A tryptophan on a loop near the N terminus is the most distinctive residue of this site, on a GGDEF domain-containing protein from Burkholderiaceae. The binder is a helical miniprotein of 85 residues.

Target: GVGAVAGWPRMSCAAPRPITMMIDVDHFKAYNDHYGHPDGDAALQAVARCIQANLRRPGDLAARYGGEEFCVVLPGSDLDSANVVAETIRRAILVLNIPHARSASTALTVSIGAASGTPASSGEPRAATLTKAADAQLYRAKTSGRNRTMP

Starting binder: MSKREKRKKRQKKLLKKLRKMAKEAEEHPENFKPGDESALKTIDYYLEMYDLLAEAQEEGMDEEDAKELKEMEELIHKIVAIIKQ

Every structure and binding outcome here comes from calculated models of the complex, with nothing measured. Initially, the binder's second helix lies across the target's strand residues L61, A63, C71 and V73 and reaches its W8 and R126, while the third helix meets the target loop around G59. Replacements always refer to the binder.

## Mutant 1

I43→R with Y50→N is predicted to leave binding about where it starts. Arginine keeps the target's C71 and V73 and hydrogen-bonds to T131, but gives up L61, A62 and A63. Asparagine retains the target's P18 and loses P75. The new bond may offset the lost packing; the starting design remains the current lead.

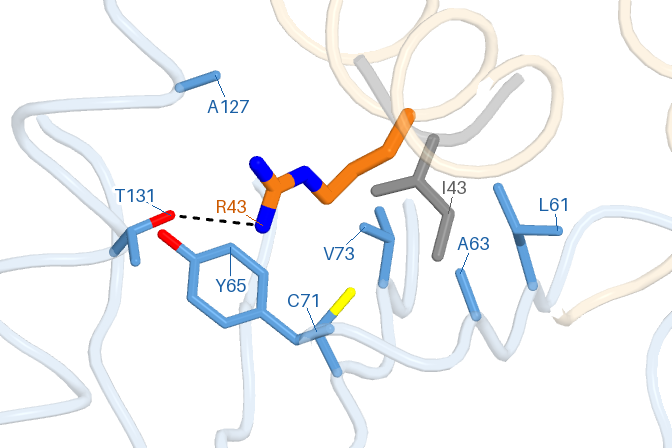
I43→R near the target's C71, V73 and T131, with the old side chain gray, the new one orange and target residues blue. In every panel, a dashed line is a polar contact in that particular model; the discussion ignores those that don't recur across predictions.

## Mutant 2

I43→H with Y50→H is expected to be on par with the current lead. H43 likewise holds the target's C71 and V73, now bonding to T20, while H50 keeps only P18. Position 43 seems to tolerate polar groups that find a partner.

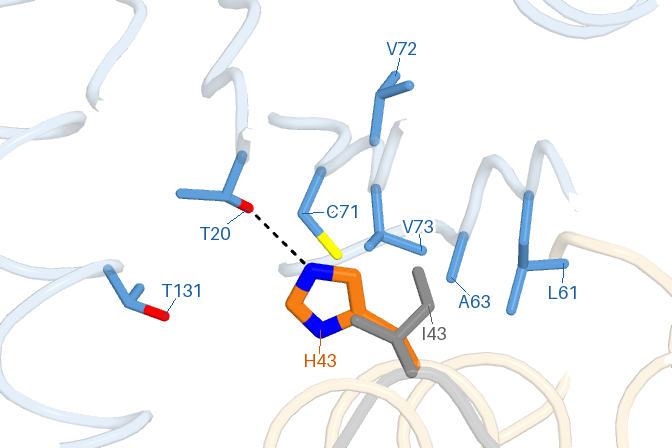
I43→H among the target's T20, C71 and V73.

## Mutant 3

Under E63→Y and L69→I, predicted binding is preserved. Residue 63 goes from grazing the target's V2 to resting against W8, and residue 69 from grazing W8 to meeting M11. The added nonpolar contact brings no clear benefit.

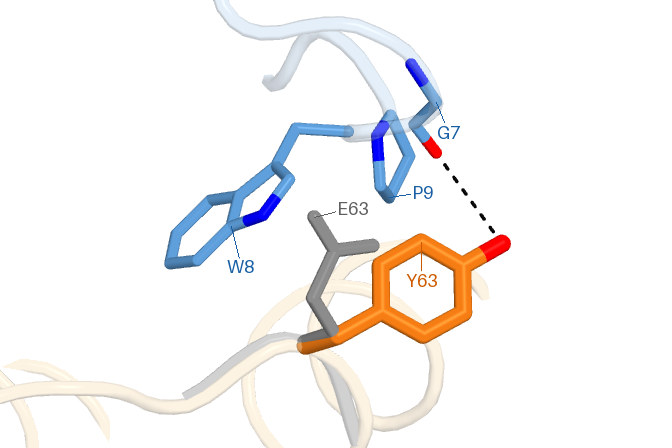
E63→Y by the target's W8 and P9, with the old binder superimposed on the new pose.

## Mutant 4

With L40→F and D51→E, the modelled complex weakens. Phenylalanine keeps the target's Y65 but loses A63. The longer glutamate still bonds to the backbone of the target's R126 and A127, yet the salt bridge to R126 disappears. Either loss could be responsible.

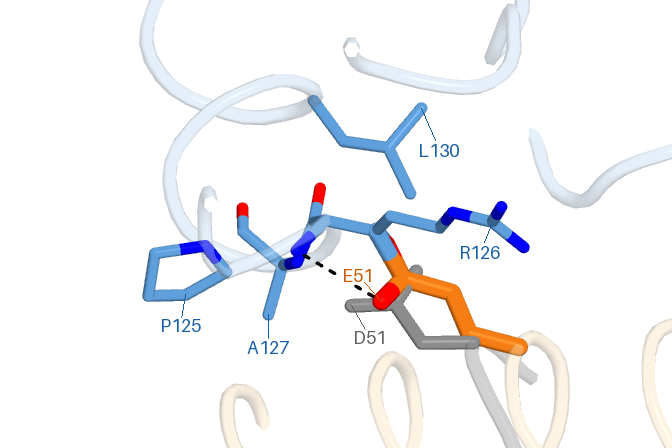
D51→E beside the target's R126 and A127.

## Mutant 5

G35→L with E73→D improves predicted binding and becomes the current lead. The loop glycine only brushes the target's R64, whereas leucine nestles among A48, Q52, A62, A63 and F70. D73 meets the target's W8, where glutamate has no lasting partner, and the binder's P34 gains Q52. Covering that largely hydrophobic patch is an attractive explanation, though the two replacements cannot be separated.

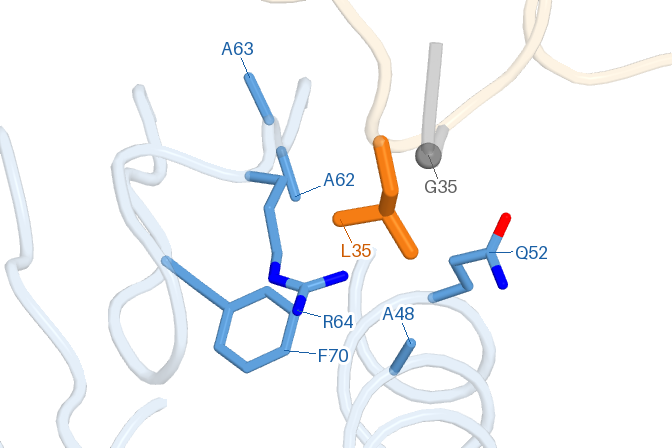
G35→L among the target's A48, Q52, A62, A63 and F70.

## Mutant 6

R10→A with A66→E comes out level with the current lead in predicted binding. Alanine removes a positive charge from near the target's R126, while glutamate abandons a contact with V5. Either both matter little, or relieved repulsion balances lost packing.

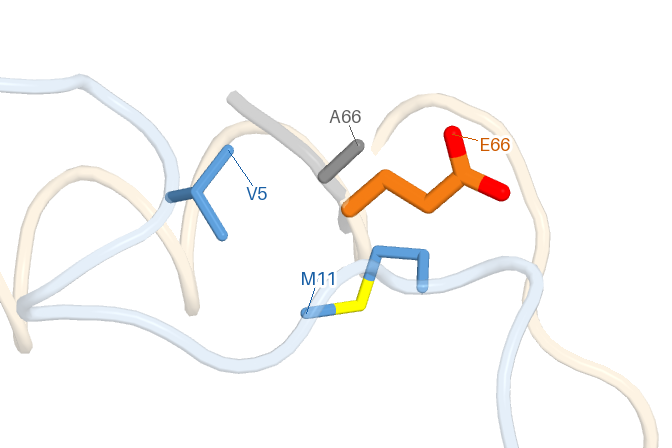
A66→E near the target's V5 and M11.

## Mutant 7

Under Y50→N and I83→M, predicted binding is severely impaired. Asparagine again keeps the target's P18 without P75, and methionine stays on L61 as isoleucine does. The binder's Y46 gains P18, but both it and V80 lose their hold on the target's G59. Since mutant 1 tolerates N50, suspicion falls on M83 or on the changed context.

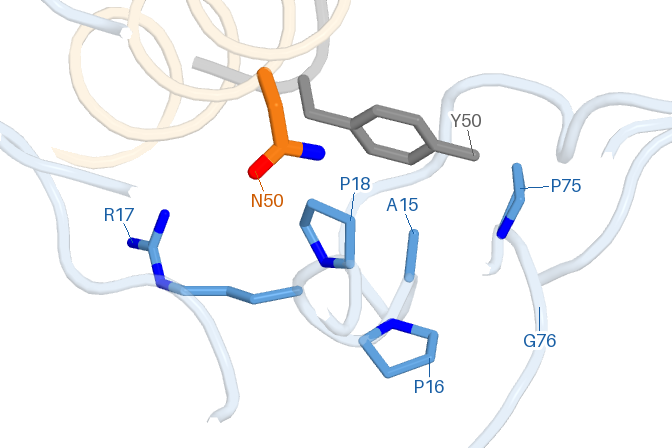
Y50→N near the target's P18 and P75.

## Mutant 8

Owing to Y46→I and M61→F together, the computed complex strengthens, and both are carried into the current lead. Isoleucine keeps only the target's V73, surrendering P75 and tyrosine's backbone bond to G59, and the binder's L35 leaves Q52. Phenylalanine extends methionine's contact with the target's V5 to A4 and W8. An aromatic ring plausibly suits this nonpolar stretch, although I46 may contribute too.

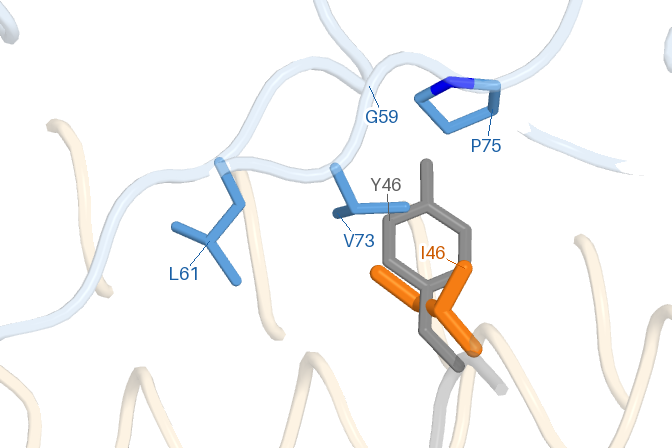
Y46→I by the target's G59, L61, V73 and P75.

## Mutant 9

A39→L with D73→M sharply impairs predicted binding. Residue 39 exchanges the target's L61 for Y65 while keeping A63; residue 73 keeps W8 but exchanges M11 for P58 and G59. The whole binder shifts, its P34 leaving the target's Q52 and its L35 leaving A48. Leucine may be too large for alanine's place against the sheet.

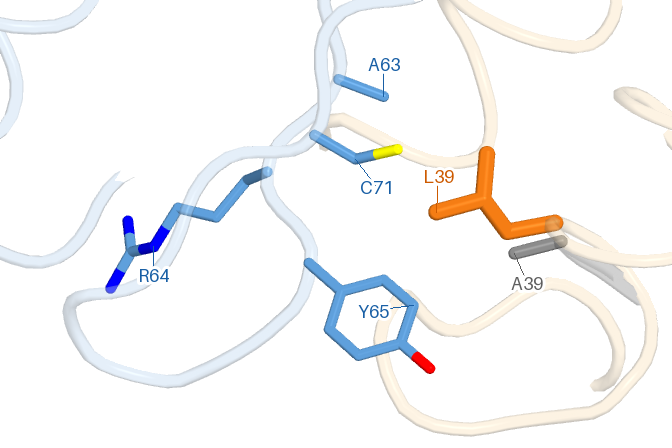
A39→L near the target's A63 and Y65, with the old binder overlaid on the new pose.

## Mutant 10

Y50→F with K84→L is predicted to be far inferior to the current lead. No reliable placement emerges, so the new contacts are unknown. In the lead, Y50 lies against the target's M11, P18 and P75, and K84 bonds to the backbone of R57 and D60. Leucine's side chain cannot hydrogen-bond, making it a reasonable but unproven suspect.

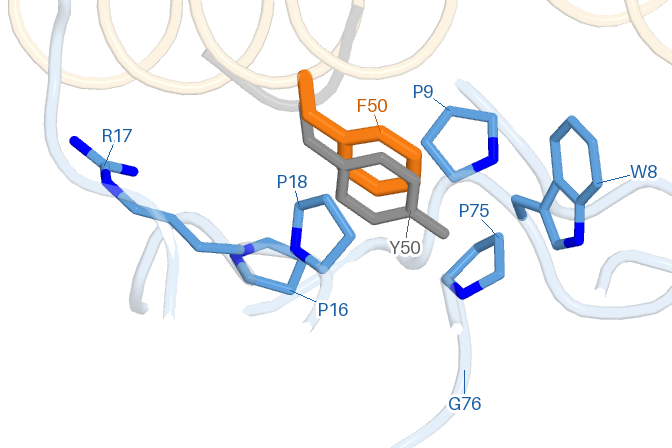
Y50→F near the target's P18 and P75, in an uncertain pose.

## Mutant 11

Under R10→I and A39→K, expected binding falls steeply. Isoleucine removes the charge near the target's R126 and finds no partner, like the alanine tolerated earlier. Lysine keeps the target's A63 but loses L61, and the binder's neighboring P34 and L35 lose Q52 and A63, respectively. Again, crowding at 39 seems likely.

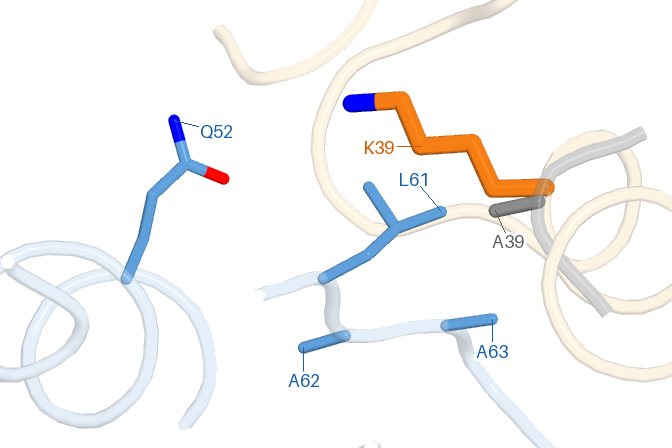
A39→K near the target's L61 and A63.

## Mutant 12

With L53→R and E58→M, the predicted complex weakens. Arginine leaves leucine's place against the target's W8 for M11 and A15, and the binder's L69 also loses W8. Residue 58 has no consistent target contact either way, so uncovering the tryptophan is the likelier cost.

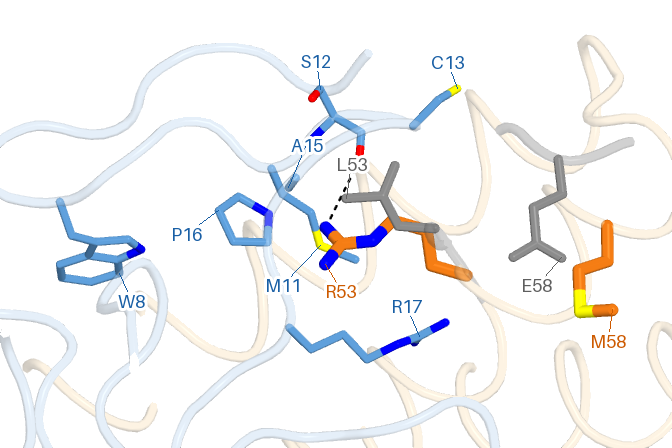
L53→R and E58→M, with the target's W8, M11 and A15.

## Mutant 13

P34→S with E58→Q hardly moves predicted binding. Serine keeps proline's contact with the target's Q52 and adds a hydrogen bond, while residue 58 stays unengaged. The binder's I43 loses the target's A63, and L53 loses W8, so that particular tryptophan contact cannot alone explain mutant 12.

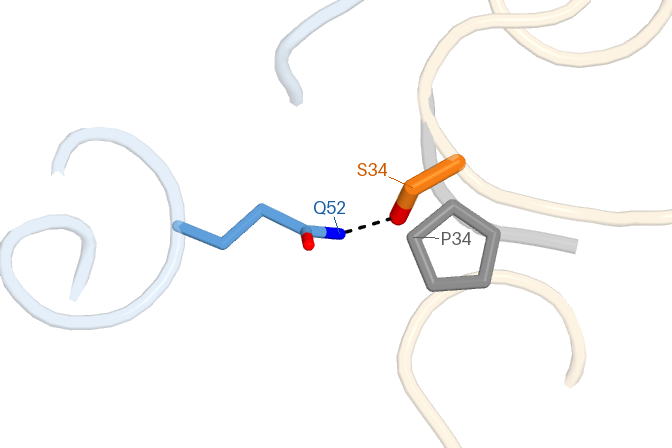
P34→S beside the target's Q52.

## Mutant 14

L69→R with K70→E makes the binder inferior to the current lead in the models. Arginine trades the target's W8 for M11, and residue 70 goes from skimming W8 to bonding with the backbone of G1. The binder's F61 also loses A4 and V5. Charge may be a poor substitute for leucine beside the indole.

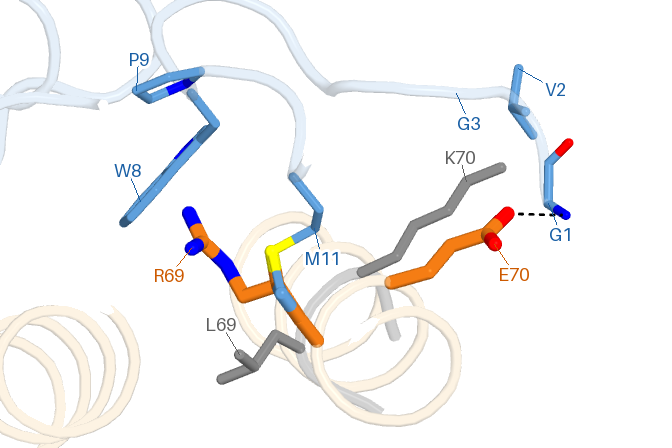
L69→R and K70→E near the target's G1, W8 and M11.

## Mutant 15

Under D73→P and V80→A, computed binding is badly impaired. Proline keeps the target's W8 but loses M11; alanine keeps L61 but loses G59. The binder's I46 moves from the target's V73 to W8. Proline could distort the third helix, and the smaller alanine could loosen its grip.

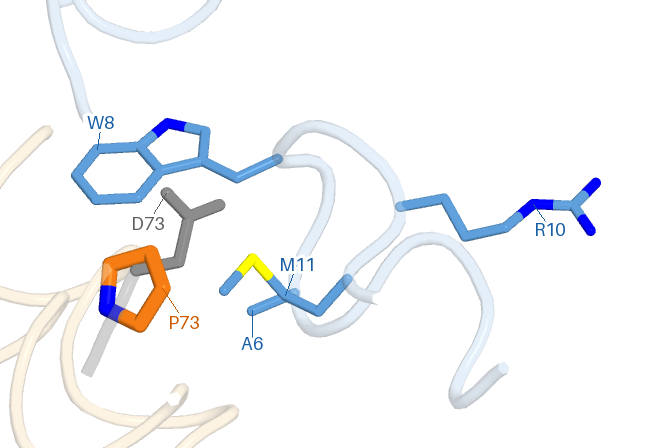
D73→P near the target's W8 and M11.

## Mutant 16

With L69→I and K70→V, the modelled complex holds about as well as before. Isoleucine preserves leucine's contact with the target's W8. Valine replaces lysine's glancing contact there with packing against V5, perhaps compensating as the binder's F61 loses A4 and V5.

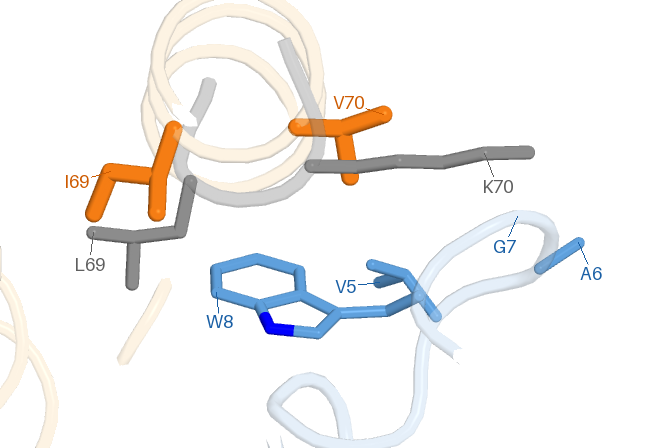
L69→I and K70→V beside the target's V5 and W8.

## What the target wants

The best design is mutant 8, carrying G35→L, Y46→I, M61→F and E73→D. It has a confidently modelled interface and is predicted to bind far better than the start.

Final binder: MSKREKRKKRQKKLLKKLRKMAKEAEEHPENFKPLDESALKTIDYILEMYDLLAEAQEEGFDEEDAKELKEMDELIHKIVAIIKQ

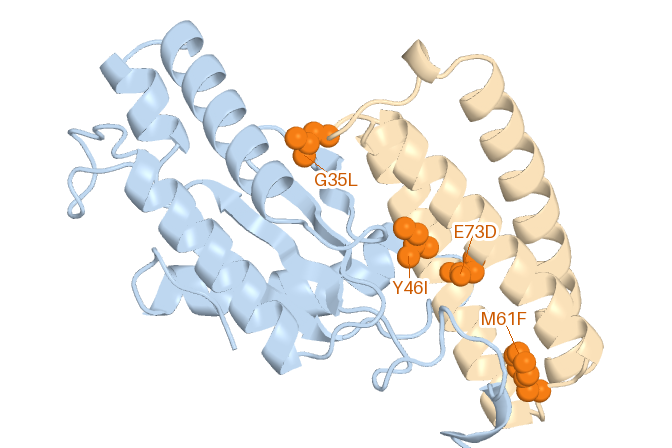
The final complex, with the target pale blue, the binder pale orange and side chains that differ from the start as orange spheres.

The predictions favor hydrophobic coverage of two regions, though every inference rests on paired replacements. On the target's sheet and adjoining helix, they favor leucine at binder position 35, a small alanine at 39, and aliphatic residues at 40, 43 and 46, with 43 tolerating polar groups that find a hydrogen bond. Around the target's W8, they favor an aromatic at 61, leucine at 53, leucine or isoleucine at 69, and aspartate at 73.

At the edges, the models favor keeping the binder's Y50 against the target's prolines, D51 paired with R126, V80 on G59 and L61, and K84 bonded to the backbone of R57 and D60. They argue against bulk at 39, arginine at 53 or 69, and methionine or proline at 73. Extra contact alone is no guarantee of better predicted binding.